Q: The target is an ABM domain-containing protein: MFALVVKFHLIDANKAEAFDRLVAETVQAIRDHEPGTLVYATHAVEGEPLSRVFYEVYRDRAAFDEHERQPHTRRFLDRRGEFIESFRVEFLAPAAAKGLSA

The starting minibinder is: QGPEVNVRALREKSDAERRQLVADILDDAQRNLSDDMAERYDLAYHPRFIASMNPLFAEALEHLAEAITDDEDPGLRERHFEAARRALDAQ

Predicted starting complex, target first:
Amino acid sequence: MFALVVKFHLIDANKAEAFDRLVAETVQAIRDHEPGTLVYATHAVEGEPLSRVFYEVYRDRAAFDEHERQPHTRRFLDRRGEFIESFRVEFLAPAAAKGLSA
Amino acid sequence: QGPEVNVRALREKSDAERRQLVADILDDAQRNLSDDMAERYDLAYHPRFIASMNPLFAEALEHLAEAITDDEDPGLRERHFEAARRALDAQ
């Protein structure tokens, strides 16, 4: 498995709303086109209205590379800079799980 | 732990400041490249995220990512570092 967490800090409330609309479209395209994307879960953060945390799990590195080549992913990556003040990525090693195959 | 990417700060930089940032990333990778391939993959993925936000330097950042992840051919790694430098200098 190839897994990561992304934390986004959004510019303001209006930009956060626009970001969430773009993300909803992107997630639907992921559902429709990416059998190798096992988890793509987006989260609001309690107490941090301008923060979002994404948890992403791919079958392997090749599935992650395929996700990054998708037109809907390219569109998201090209546009996210309009909404985001900063972000951080943590690449994860699987340890133990319920709901995922180790 | 992956580095935080400050998108606002990148957006506000001049092209000369962005060039210097990419040059500093190249220098750091050449000096401090880990022997641990898992750490190399973590580091290589950072330039690929940045490349999507800085199309001016996308070629340099892609060569940097290739240099970082080559575990089988040090000569190819060095050629990728040099190609990254040349692409940066052309901007």

All structures and outcomes here are computed predictions, with nothing measured in a lab.

Does predicted binding get worse or better with the binder edits Y41->W/M53->G?

A: Most likely neither. Both edits sit in helix 3, one enlarging an aromatic ring and the other removing a side chain. Neither design docks convincingly, so there are no contacts to compare, and the start remains the baseline.

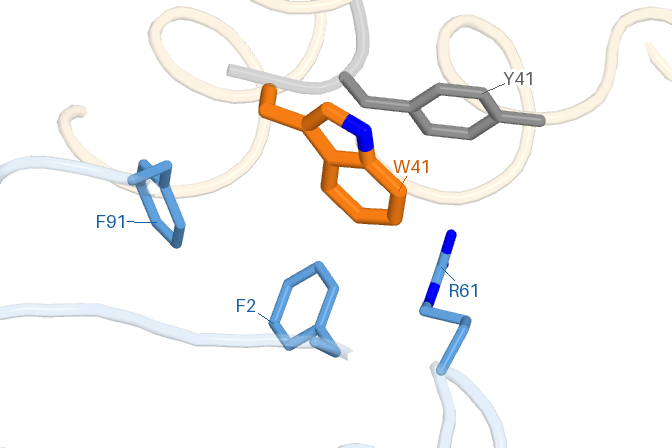
Y41->W, with the old side chain in gray, the new in orange, and target residues F2, R61 and F91 in blue. Each close-up shows one of several predicted models, with close polar atoms joined by dashes; the description keeps to bonds found in a majority of the models.

Q: True or false: A38->L/D42->E would outperform the baseline.

A: True, it is predicted to bind far better and becomes the baseline. The binder now docks clearly. On helix 3, L38 rests against the target's F2, F91, L92 and A93, a hydrophobic patch that plausibly suits leucine. E42 touches target F91 and hydrogen-bonds to its backbone, despite the like charge of target E90 nearby. Either edit could be responsible.

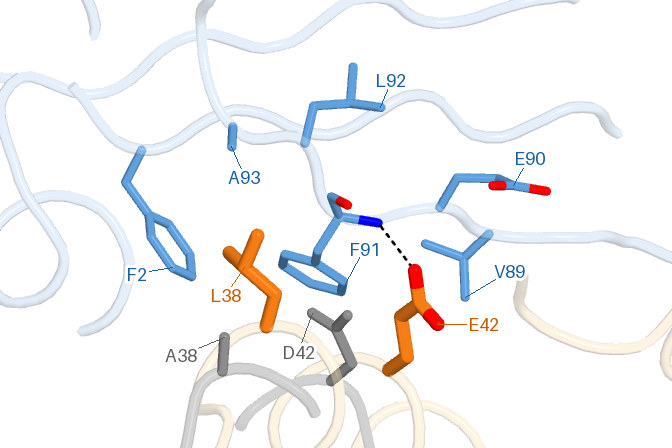
A38->L/D42->E with target residues F2 and V89 through A93.

Q: Would E4->R/R48->S/F49->Y tighten or loosen the modelled grip?

A: Loosen it greatly, leaving no reliable placement. In the baseline, loop residue E4 hydrogen-bonds to target S86, R48 grazes target E68, and F49 nestles among the target's R80, G81, I84 and F87. An added hydroxyl might fit poorly there, but that edit isn't isolated.

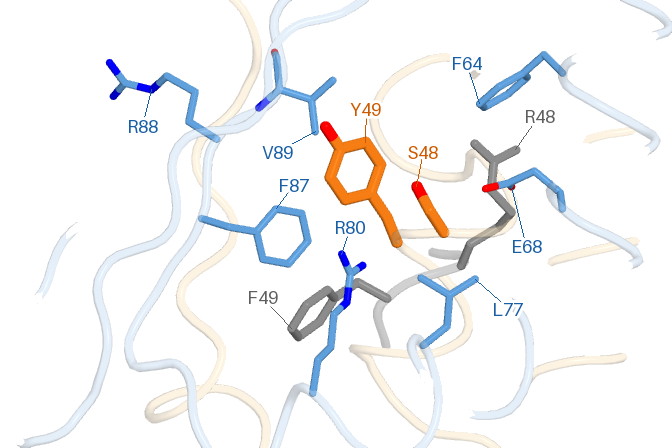
R48->S/F49->Y with target residues including E68, R80 and F87.

Q: Could F49->V/D71->L boost predicted affinity?

A: No, it likely reduces it. The smaller V49 keeps only target F87 of the ring's four partners, while L71, in a loop, loses the salt bridge to target R61. Either loss could matter, and binder Q1, V7 and E42 shed contacts too.

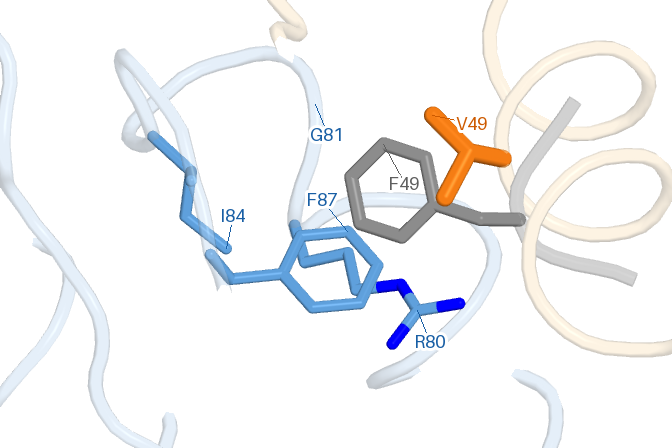
F49->V with target residues R80, G81, I84 and F87.

Q: Is binding expected to get worse or better with R8->E/E42->R?

A: Worse, most likely. In helix 1, E8 keeps the backbone hydrogen bond to target E85 but loses arginine's packing and salt bridge, putting acid beside acid. R42 only brushes target F91, without the bond to its backbone.

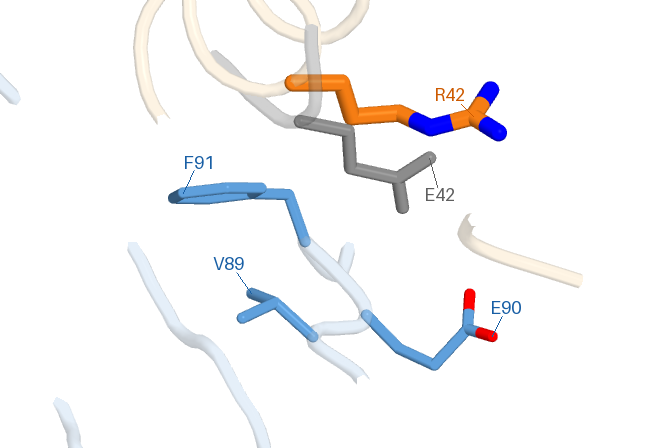
E42->R with target residues V89, E90 and F91.

Q: True or false: the E4->H/R48->Y mutant would beat the baseline.

A: False, it is predicted to do far worse, and its docking becomes uncertain. The edits replace E4, which bonds to target S86, and R48, which scarcely reaches target E68. Those modest contacts don't explain so large a drop.

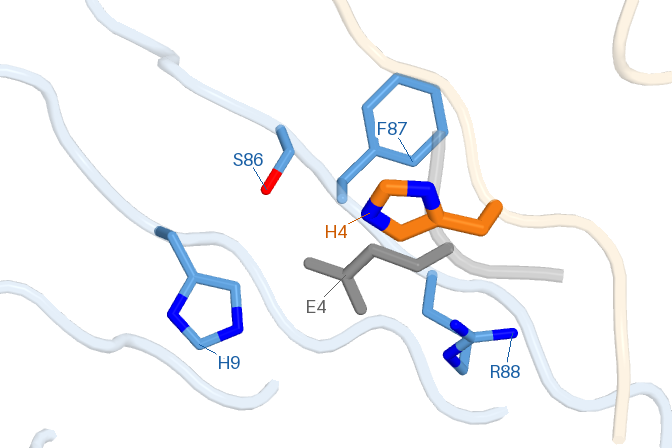
E4->H with target residues H9, S86, F87 and R88.

Q: Would P3->Q/A23->R/E62->Y tighten or loosen the predicted hold?

A: Loosen it sharply, with no dependable binding mode. In the baseline, loop residue P3 skims target F87 and R88, A23 in helix 2 has no steady partner, and E62 in helix 4 forms a salt bridge with target R74. Losing that charge pair, or proline's rigidity, may contribute.

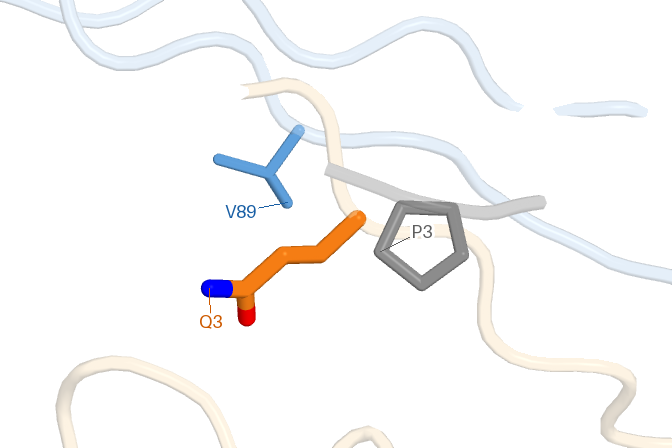
P3->Q with target residue V89.

Q: Could V5->M/V7->H strengthen binding?

A: No, predicted binding falls steeply and the docking is unresolved. The binder's V5, in the opening loop, and V7, in helix 1, make backbone hydrogen bonds with target strand residues F87 and E85 respectively. V7 also lies against target I84 through F87. Larger side chains may crowd this pairing.

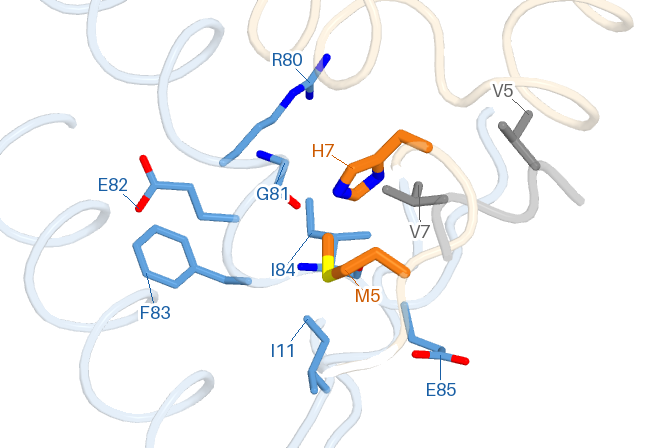
V5->M/V7->H, laid onto the earlier design's pose, with target residues I11 and R80 through E85.

Q: Does modelled binding get worse or better with V5->F/V7->L/E42->L?

A: Far worse, most likely, with no trustworthy placement. Both valine replacements are hydrophobic, which suggests that size or branching matters along the target strand. However, L42 also lacks the carboxylate that bonds to the backbone of target F91.

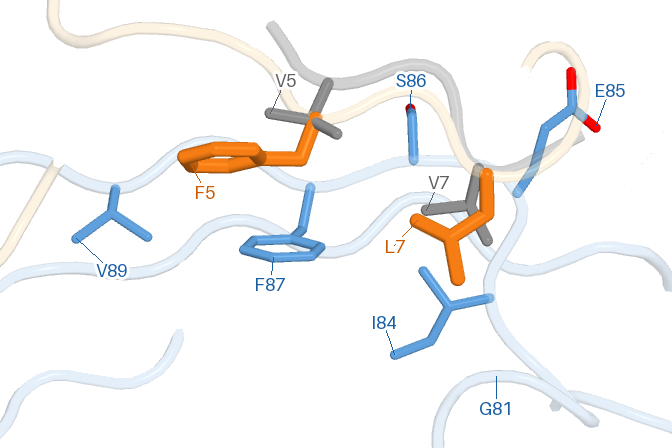
V5->F/V7->L with target residues including I84, E85 and F87.

Q: True or false: E4->W/R8->K/L38->N would outdo the baseline.

A: False, it is expected to underperform. W4 spreads over the target's K7, H9 and S86 through R88 but gives up the S86 hydrogen bond. K8, though still positive, loses the salt bridge to target E85, and polar N38 retains only target F91. Tryptophan's wider contact apparently cannot offset these losses.

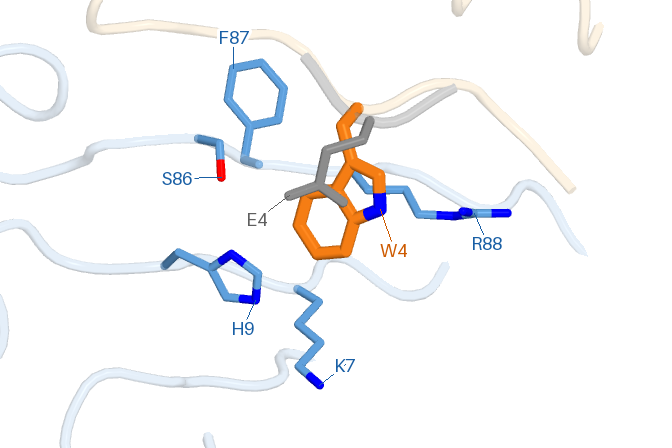
E4->W with target residues K7, H9 and S86 through R88.

Q: Would Q1->H/R48->G tighten or loosen the computed grip?

A: Loosen it greatly, and the binder no longer settles clearly. Baseline Q1 hydrogen-bonds to target R88 and leans on target E90. Glycine may destabilize helix 3, though mutants carrying serine or tyrosine at 48 also fall far. R48 may thus matter more than its faint contact suggests.

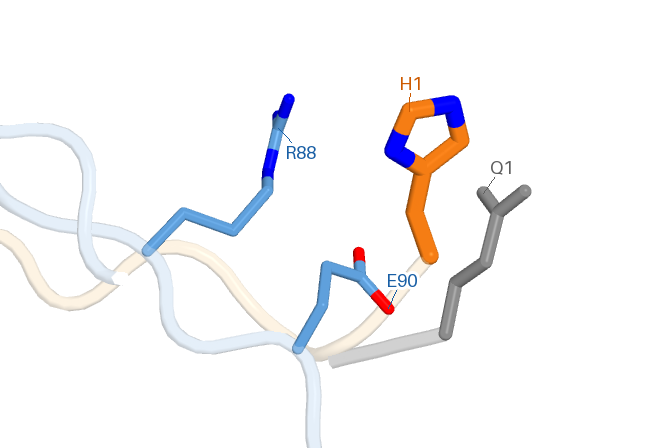
Q1->H with target residues R88 and E90.

Q: Could Y41->F/D70->E raise predicted affinity?

A: Yes, it likely does, and this mutant becomes the baseline. F41 stays against the target's F2, R61 and F91, while losing tyrosine's contact with target F64 and hydrogen bond to target D65. Loop position 70 has no steady partner either way, but the backbone of neighboring T69 gains a hydrogen bond to target R61. Binder M37 and E42 lose contacts, so the improvement has no clear explanation.

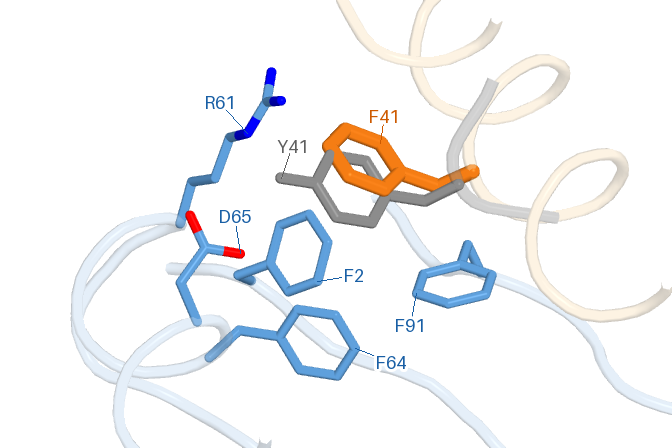
Y41->F with target residues F2, R61, F64, D65 and F91.

Q: Is predicted binding worse or better with P3->R/R8->Q?

A: Worse, most likely. R3, like proline, only skims the target. Q8 gains hydrogen bonds to the backbone of target G81 and I84 but loses the salt bridge to target E85, and binder R11 loses its own bond to I84. Every replacement of R8 so far forfeits that bridge, suggesting it matters.

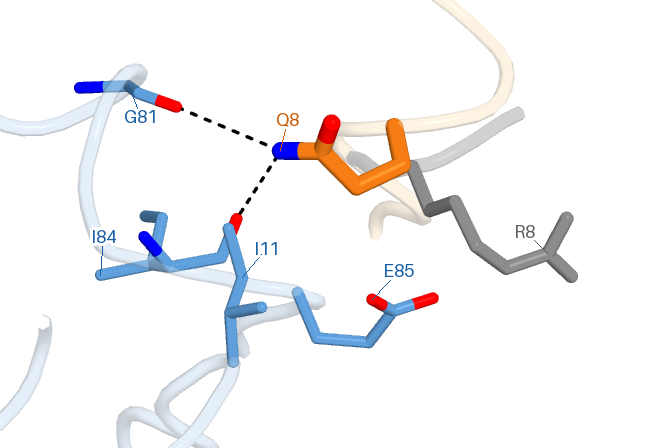
R8->Q with target residues I11, G81, I84 and E85.

Q: True or false: F41->M/E42->K would surpass the baseline.

A: False, it is predicted to fall far short. M41 meets the target's F2, F64 and F91 but no longer R61, and K42 rests on target F91. Meanwhile, binder L38 loses target F91 and L92, and binder F49 loses target I84. A rigid ring at 41 may help seat helix 3, though the charge reversal could also be responsible.

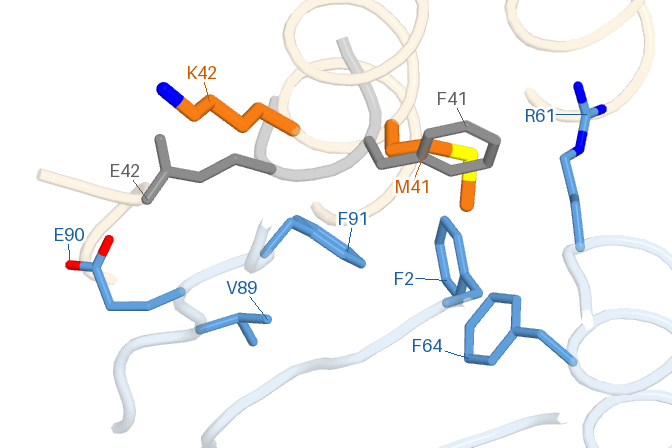
F41->M/E42->K with target residues including F2, R61, F64 and F91.

Q: Would E4->F/F41->D tighten or loosen the modelled hold?

A: Loosen it severely, with no credible docking. The binder's F4 cannot make glutamate's hydrogen bond to target S86, and D41 puts a charge where a ring lay against target F2 and F91, probably a poor match.

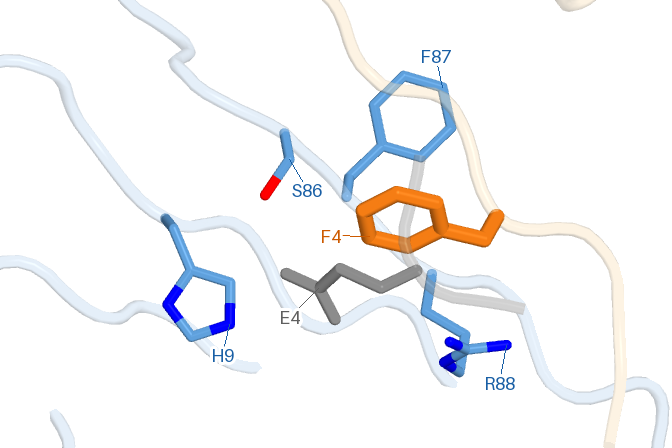
E4->F with target residues H9, S86, F87 and R88.

Q: Could E42->D/H46->N/P47->V boost binding?

A: Yes, the predicted gain is large, making this the baseline. D42 hydrogen-bonds to the backbone of target F91, which E42 only grazes in the previous baseline. N46 reaches target F87, whereas histidine has no steady partner. Position 47 makes no lasting contact either way, but removing proline may steady helix 3. No single edit can take the credit.

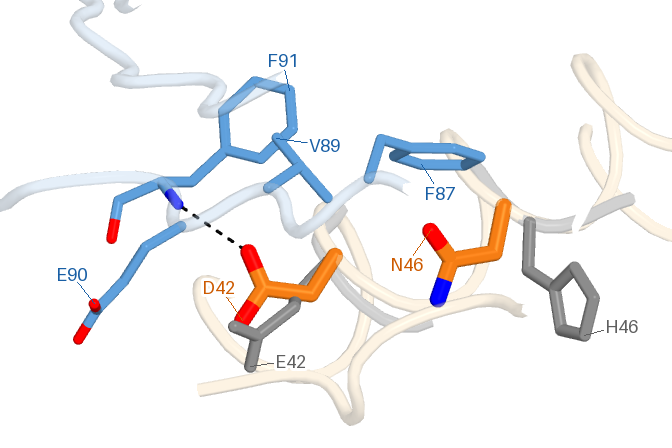
E42->D/H46->N with target residues F87, V89, E90 and F91.

Q: True or false: G2->S/L38->E would outperform the baseline.

A: False, the two are predicted to roughly tie, so the baseline stays. In the opening loop, S2 adds hydrogen bonds with the target's R88, V89 and E90. E38 keeps target F91 but loses target L92. The effects may cancel, or both may be small.

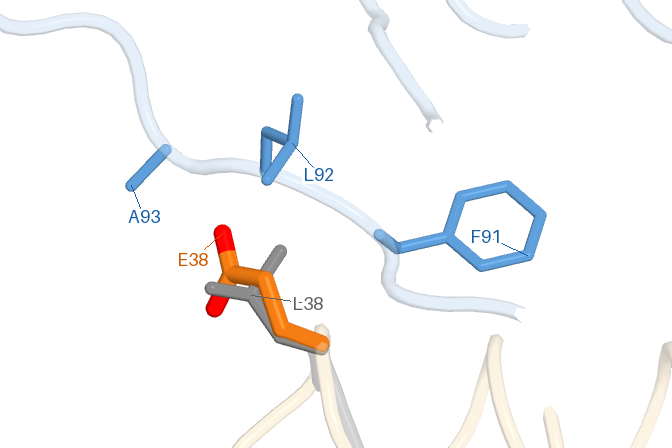
L38->E with target residues F91, L92 and A93.

Q: Which design ranks highest overall?

A: The one carrying A38->L/Y41->F/H46->N/P47->V/D70->E, with position 42 back at aspartate. It is predicted to bind far better than the start: QGPEVNVRALREKSDAERRQLVADILDDAQRNLSDDMLERFDLAYNVRFIASMNPLFAEALEHLAEAITEDEDPGLRERHFEAARRALDAQ

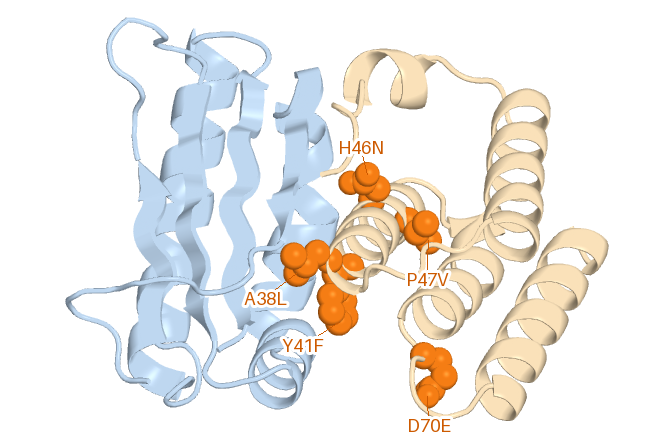
The final complex, with the target pale blue, the binder pale orange, and side chains that differ from the start as orange spheres.

Q: What does this target want from a binder?

A: The predictions favor gripping the target's E85 to F91 strand with two parts of the binder. Near the N-terminus, they favor compact valines at 5 and 7 for backbone pairing, glutamate at 4 for target S86, and arginine at 8 for target E85.

On helix 3, they favor phenylalanine at 41 against target F2 and F91, and at 49 against target I84 and F87, with the binder's Y45 ring between them. The best combination also has aspartate at 42, asparagine at 46, valine at 47 and leucine at 38, although glutamate at 38 is tolerated alongside S2. Binder T69 and D71 supply polar partners for target R61.

The predictions disfavor bulk at binder positions 5 and 7, losing the rings at 41 or 49, positive charge at 42, and replacing R48 or the salt-bridging R8, E62 and D71. Because every mutant combines edits, each of these preferences is an inference.